Designing a minibinder against an Actinomycetota cyclase

How does a small helical protein grip a surface that offers plenty of nonpolar carbon but no charged side chain? That is the problem at this site on a cyclase from Actinomycetota, where proline-rich loops and a short stretch of strand lie beside a helical face of methionine, alanine and isoleucine. A binder must cover these groups without crowding them and satisfy any polar atoms it buries.

The target sequence: MPIFEGSIDIDVPIEAVFAFHLDTRNVPSVTPPTQQVTEIEGTFPLVLGAEVQMMIRQDPIPTAQPWKIRVTALEEPTLIVDELFDNPNFVHFIHTHRFAPNATGGTTLTDHIDWEMPNSMAGRMATPIAKGILEKVFTARQERTKALLEAEHAGSV

The starting binder, 64 residues long: MPLSREGFYIALALKIYENGDLDQFVEFMLAIWKENPDAVRAFFRRNPRLYRRFLRLYRRRRRR

Here is the predicted structure of the unmutated complex.
């Protein structure tokens, strides 16, 4: 079962880190150069049951593809879960965001993605490629989120 | 323009080809072809130089 999991410490209070993630319109500010996220539609800040629609262009795929998610769990300020729907390329794609205070007054962010491609020969061959893409994208998103939020927090005087 | 499942797979196979993993490229294209031969034919009709390259790689692979 393919799983991505990564954690990063962000020297920003948990409330601010959590609030950043309640607005999907923040995602373009932290995507790596291999990905563009556009046409974001939804009601923000996110609430349980909210649906978000967006267009994602991810290398090596040259065209933007629709990406629709629904918030299936939300516990402020510690948990956001969203789940992909209406997508022909995944059996499921469940993204859990966990937030915990750390020992220095900052936040540990953990992203956990439980995903699966169709059970076919082509789907099985696609799986390791998708795994590598997800690892690079979400590692980069975590690093960019840290950099952005820490810079904003330091500059808020 | 959303990609079909096969269009998505073909895009991944092209990345494999660009990386120089030629045996894996042939294997992936054959797997996609088995699932939807019309999609693969349409793709190769639009990309004839790549089709000729694929055929050479496929034939070389079969001799070994």
């Amino acid at each position: 079962m393919p799983i991505f999991e990564g954690s990063i410490d962000i020297d920003v209070p948990i409330e601010a880190v959590f609030a950043f993630h309640l607005d999907t319109r923040n995602v373009p500010s932290v995507t790596p150069p291999t990905q563009q996220v556009t046409e974001i539609e939804g009601t923000f800040p996110l609430v349980l049951g909210a649906e978000v629609q967006m267009m994602i262009r991810q290398d090596p795929i040259p065209t933007a593809q629709p990406w629709k998610i629904r918030v299936t769990a939300l516990e402020e300020p510690t948990l956001i879960v969203d789940e992909l729907f209406d997508n022909p390329n995944f059996v499921h794609f469940i993204h859990t965001h966990r937030f915990a205070p750390n020992a220095t007054g900052g936040t540990t962010l953990t992203d956990h993605i439980d995903w699966e491609m169709p059970n076919s020969m082509a789907g099985r061959m696609a799986t390791p490629i998708a795994k590598g893409i997800l690892e690079k994208v979400f590692t980069a998103r975590q690093e960019r989120t840290k950099a952005l939020l820490e810079a904003e927090h330091a500059g808020s005087v | 323009m959303p990609l079909s499942r096969e269009g998505f797979y073909i895009a991944l196979a092209l990345k494999i080809y660009e990386n120089g993993d030629l045996d894996q490229f042939v294997e992936f294209m054959l797997a996609i072809w088995k699932e939807n031969p019309d999609a693969v034919r349409a793709f190769f009709r639009r990309n004839p130089r790549l089709y000729r390259r694929f055929l050479r790689l496929y034939r070389r692979r079969r001799r070994r």

All structures and binding outcomes here are computational estimates, and none has been measured. Each round mutates the best binder so far, called the parent, and is compared with it.

Round 1. What happens with leucine in place of Ile32, in the binder's second helix? Result: The mutant underperforms in silico by a wide margin, and the parent stays. Ile32 only grazes the target's Ala122, and with leucine the complex cannot be modelled with confidence. The isomers branch differently, so leucine may disturb how the helix sits, but the contacts cannot establish a cause.

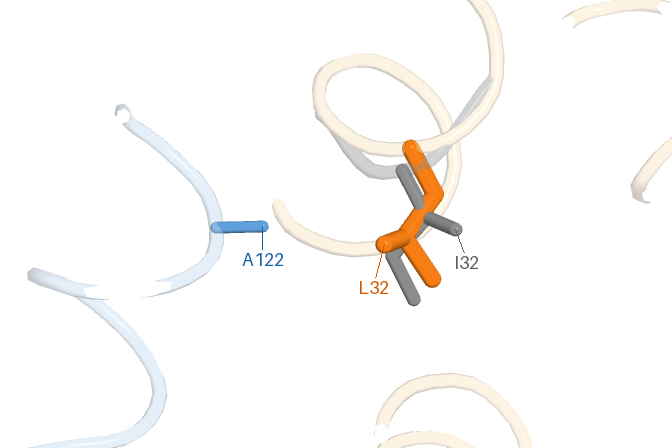
Leucine in place of Ile32 near target Ala122, with the old side chain gray, the new one orange and target residues blue, as in all the close-ups. Dashes in these pictures mark polar contacts in a single prediction; the text follows the consensus of the predictions, so the two can differ.

Round 2. What about leucine in place of Ile16 in the first helix, together with alanine in place of Arg61 in the fourth? Result: Predicted binding is improved, and the double mutant becomes the parent. Leu16 rests against the target's Ile129, as isoleucine did, while binder position 61 makes no lasting target contact in either form. Both new residues suit helices well, which may help, but the contacts do not explain the gain and neither mutation can be credited alone.

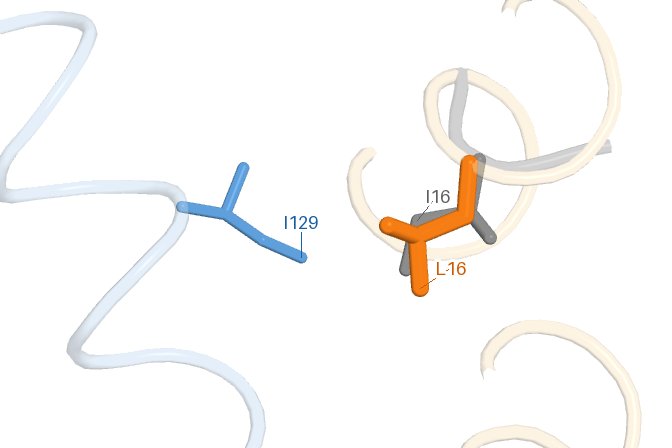
Leucine in place of Ile16, beside target Ile129.

Round 3. Does tyrosine in place of Trp33, in the second helix, make a difference? Result: Predicted binding is essentially unchanged, so the parent is kept. Neither aromatic side chain stays in contact with the target, which probably explains the tolerance. Binder Glu27 loses its contact with target Met125 at no evident cost.

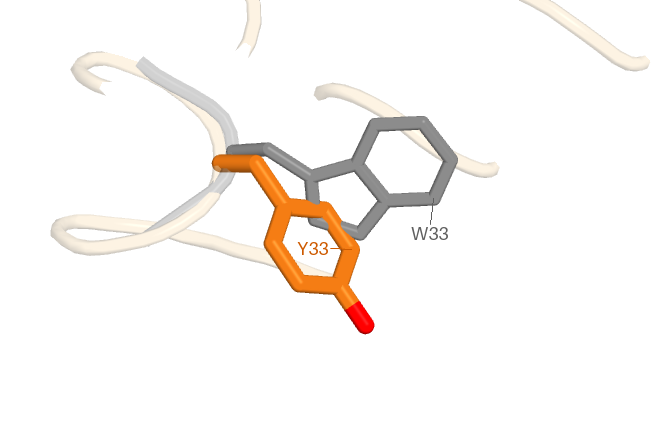
Tyrosine in place of Trp33, with no target residue near enough to draw.

Round 4. How does the binder fare with tyrosine in place of Lys15, in the first helix? Result: It outperforms the parent in silico and replaces it. Lysine touches only Pro60 of the target, whereas tyrosine reaches both Pro60 and Ile129, and binder Leu12 gains a contact with target Ile61. A broad ring plausibly bridges the nonpolar loop and helix better than a flexible, charged chain.

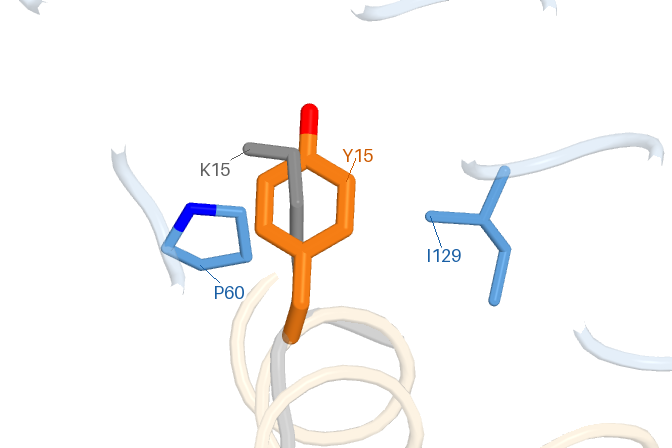
Tyrosine in place of Lys15, with target Pro60 and Ile129.

Round 5. What follows from methionine in place of Arg5, early in the first helix? Result: The mutation is predicted to destabilize the complex and is dropped. Arginine donates a hydrogen bond to the backbone of target Pro88 and lies against Pro118. Methionine touches both prolines, but its side chain cannot donate that bond, the likely source of the loss. Binder Glu27 and Ala31 also lose contacts with target Met125 and Ala122, respectively.

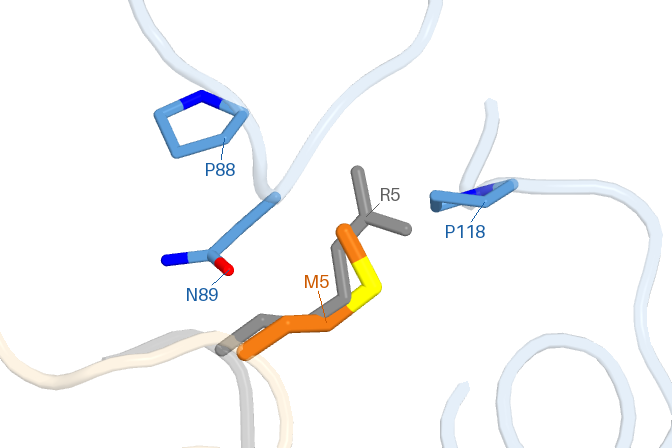
Methionine in place of Arg5, near target Pro88, Asn89 and Pro118.

Round 6. And isoleucine in place of Phe8, one turn further along? Result: This mutation is computed to be favorable and is carried forward. Phenylalanine contacts the target's Ile61, Asn89 and Met117; isoleucine keeps Ile61 and exchanges the other two for Gln65. A compact, branched hydrocarbon may fit against this loop and strand more comfortably than a rigid ring does.

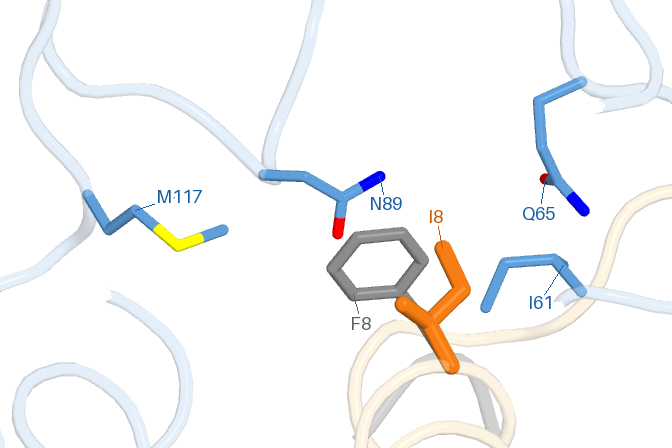
Isoleucine in place of Phe8, among target Ile61, Gln65, Asn89 and Met117.

Round 7. What does phenylalanine in place of Leu12, midway along the first helix, do? Result: The mutant performs about the same in silico, and leucine stays. Leu12 already touches the target's Pro60, Ile61, Ala126 and Ile129. The ring retains these and adds Ile133, so there seems to be room for it, but reaching another residue brings no clear predicted benefit.

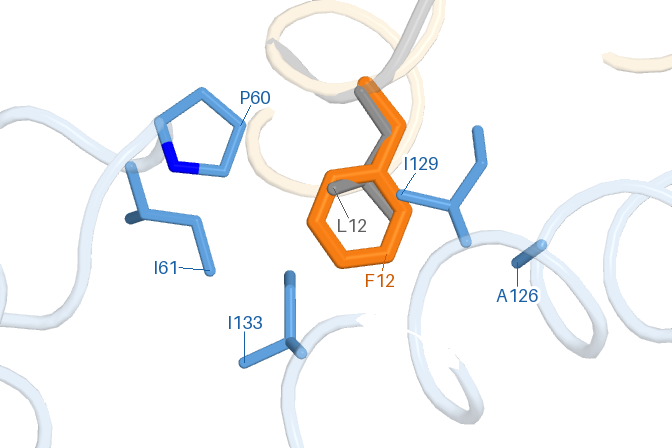
Phenylalanine in place of Leu12, with target Pro60, Ile61, Ala126, Ile129 and Ile133.

Round 8. How about lysine in place of Ala31, in the second helix? Result: Predicted binding is reduced, and the parent stands. Alanine sits against target Met121 and Ala122. Lysine keeps both and adds Met125, while binder Lys34 picks up Met121. The added contacts probably come at a price, since they bring charged side chains against a nonpolar patch that a methyl group covers without that burden.

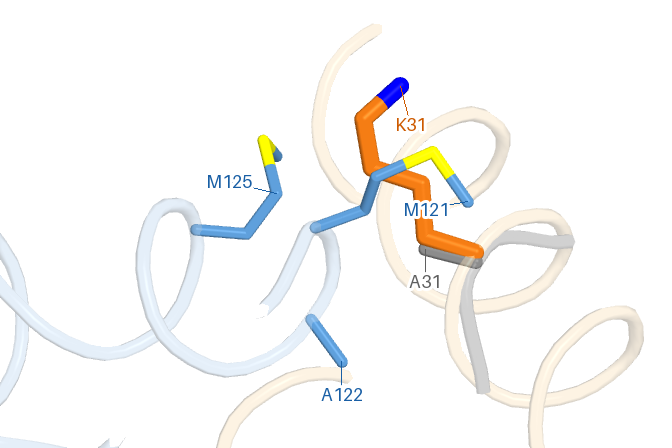
Lysine in place of Ala31, beside target Met121, Ala122 and Met125.

Round 9. What is the effect of glutamine in place of Tyr9, in the first helix? Result: The mutation is computed to be unfavorable and is not kept. Tyrosine lies across the target's Ala122, Gly123 and Ala126, whereas glutamine only brushes the first two. Binder Arg5 also loses target Pro118, and binder Ala11 loses target Ile61. Alanine and glycine leave a fairly flat helical surface, which a ring presumably covers better than a slender polar chain.

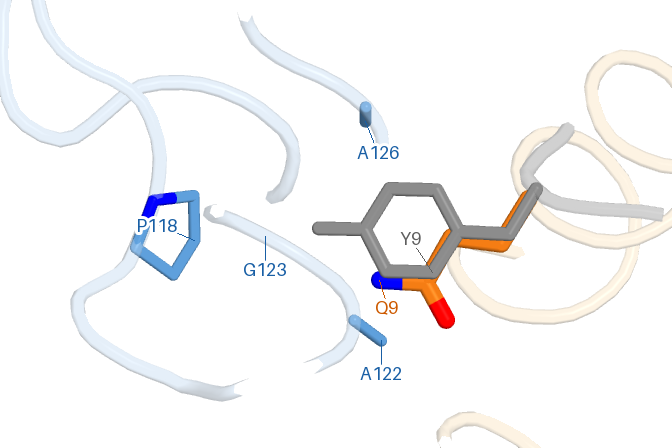
Glutamine in place of Tyr9, near target Pro118, Ala122, Gly123 and Ala126.

Round 10. Does tyrosine in place of Glu27, in the second helix, shift the outcome? Result: Predicted binding holds about level, and the parent remains. Both side chains lean on the target's Met125. Aromatic rings often pair well with methionine, but here the ring finds no further partner and seems to offer little beyond what glutamate supplies.

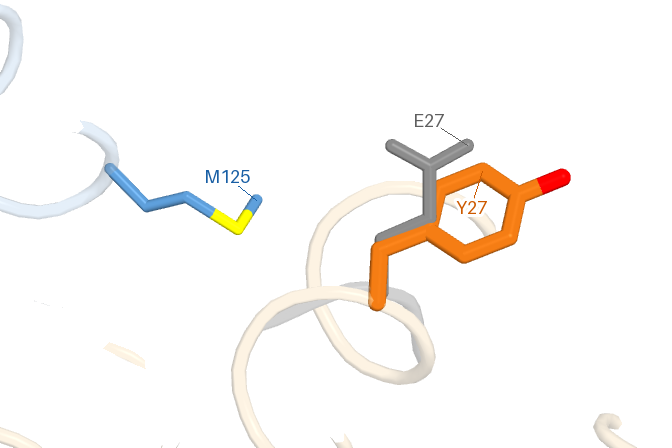
Tyrosine in place of Glu27, next to target Met125.

Round 11. What if the binder carries serine in place of Ile8? Result: It underperforms in silico, so isoleucine is retained. Where isoleucine nestles against target Ile61 and Gln65, serine makes only glancing contact with those residues and Asn89. Taken with round 6, this suggests a preference for intermediate nonpolar bulk, with serine too small and polar and phenylalanine less well shaped.

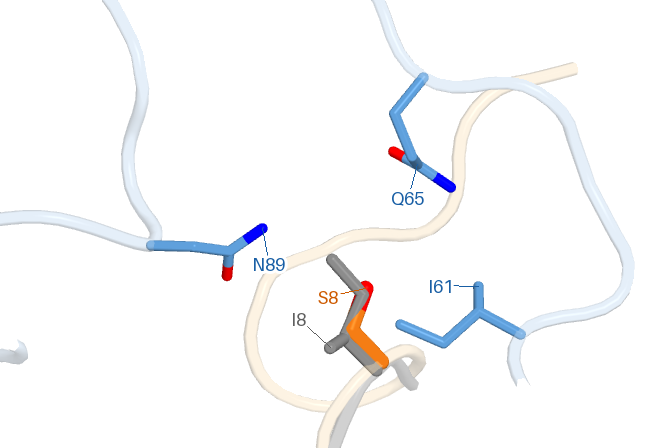
Serine in place of Ile8, near target Ile61, Gln65 and Asn89.

Round 12. What comes of glutamine in place of Glu27? Result: The mutation is computed to be roughly neutral and is not adopted. Glutamine removes the charge while keeping the shape and the contact with target Met125. Since an acid, an amide and an aromatic ring all fare alike, this position appears to ask little of its side chain.

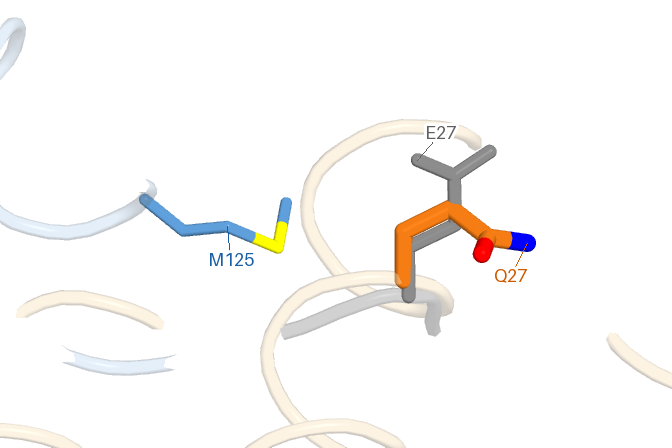
Glutamine in place of Glu27, next to target Met125.

Round 13. What happens with tyrosine in place of Leu3, in the opening loop, plus leucine in place of Phe28, in the second helix? Result: The pair is predicted to destabilize the complex severely, and the parent is kept. Leu3 touches target Pro62 and makes a backbone hydrogen bond to Gln65; Tyr3 contacts target Ile61, Pro62 and Thr63 but lacks that bond. Phe28 spans the target's Ala122, Met125, Ala126 and Ile129, while the smaller leucine reaches only the first two. Either the lost bond or the thinner packing could be responsible, or both.

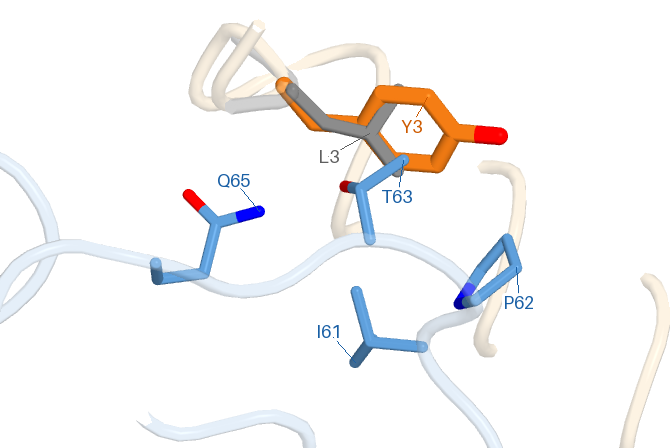
Tyrosine in place of Leu3, with target Ile61, Pro62, Thr63 and Gln65.

Round 14. How does glutamine in place of Leu16 compare? Result: Predicted binding is about the same, and leucine is retained. Glutamine keeps the contact with target Ile129, perhaps through its methylene groups while the amide stays exposed to water. A wholly nonpolar side chain does not appear necessary here.

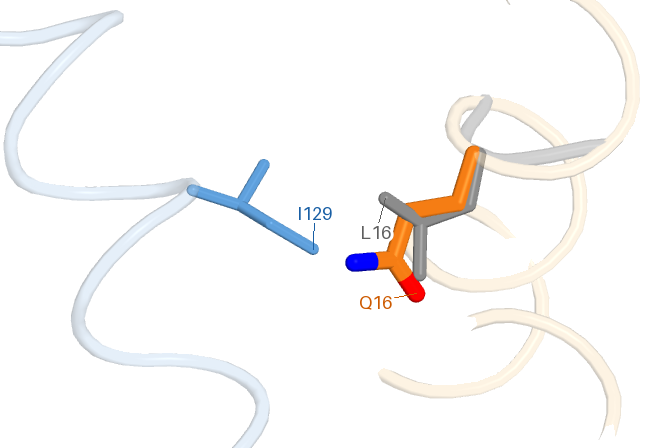
Glutamine in place of Leu16, beside target Ile129.

Round 15. Does isoleucine in place of Pro2, in the opening loop, matter? Result: The mutant roughly matches the parent in silico and does not replace it. Either residue rests on target Pro66. Nearby, binder Met1 gains a backbone hydrogen bond to target Gln65, and binder Leu3 shifts its packing from Pro62 to Gln65. The loop seems able to settle in more than one comparable way.

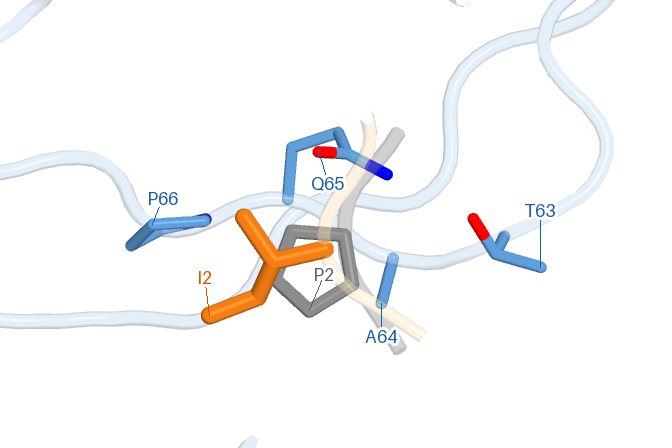
Isoleucine in place of Pro2, along target Thr63, Ala64, Gln65 and Pro66.

Round 16. What about phenylalanine in place of Leu16? Result: Predicted binding is sharply reduced, and the mutation is discarded. The ring still touches target Ile129, but binder Tyr15 and Phe28 both lose that residue, and binder Tyr9 loses target Gly123. Because leucine and glutamine fare alike, the likely trouble is bulk, with the rigid ring pushing neighboring side chains out of position.

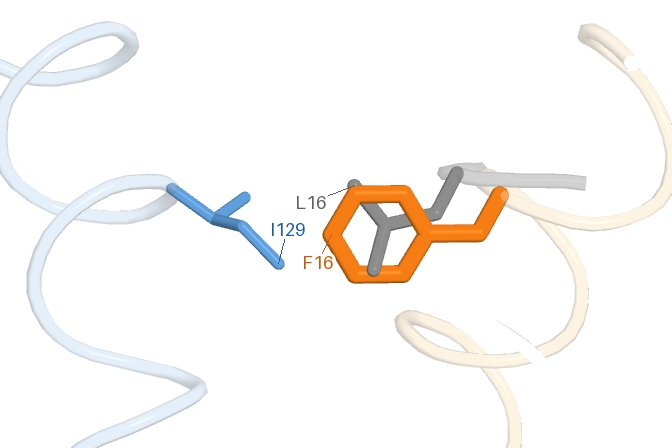
Phenylalanine in place of Leu16, beside target Ile129.

The best design overall is the parent established in round 6, which carries Ile8, Tyr15, Leu16 and Ala61. It far outperforms the starting binder in silico, and its interface is predicted with confidence.

The final sequence: MPLSREGIYIALALYLYENGDLDQFVEFMLAIWKENPDAVRAFFRRNPRLYRRFLRLYRRARRR

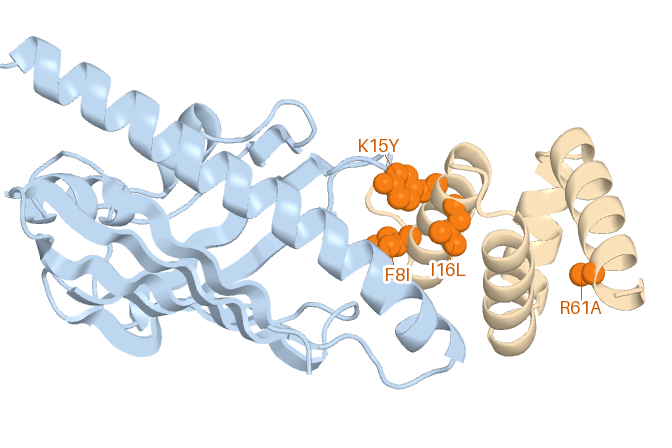
The whole final complex, with the target pale blue, the binder pale orange and side chains that differ from the start as orange spheres.

So what does this target want from a binder? The predictions favor close-fitting, largely nonpolar coverage from the first helix: a compact branched residue at 8 against target Ile61, tyrosine at 9 over the alanines and glycine, leucine or phenylalanine at 12, and tyrosine at 15 bridging target Pro60 and Ile129. On the second helix, they favor keeping the small Ala31 and the branched Ile32.

Among polar contacts, the predictions favor binder Arg5 with its hydrogen bond to the target's Pro88 backbone. Binder Glu35, which bonds to target Ser120 and the Ala122 backbone, persists but is untested. Leu3 and Phe28 are best kept, though they are changed only as a pair. Binder positions 2, 27 and 33 tolerate the replacements tried.

The predictions argue against a bulky ring at binder position 16, lysine at 31, leucine at 32, and smaller polar residues at 8 or 9. Throughout, they favor a side chain that fits its patch over one that simply touches more of the target.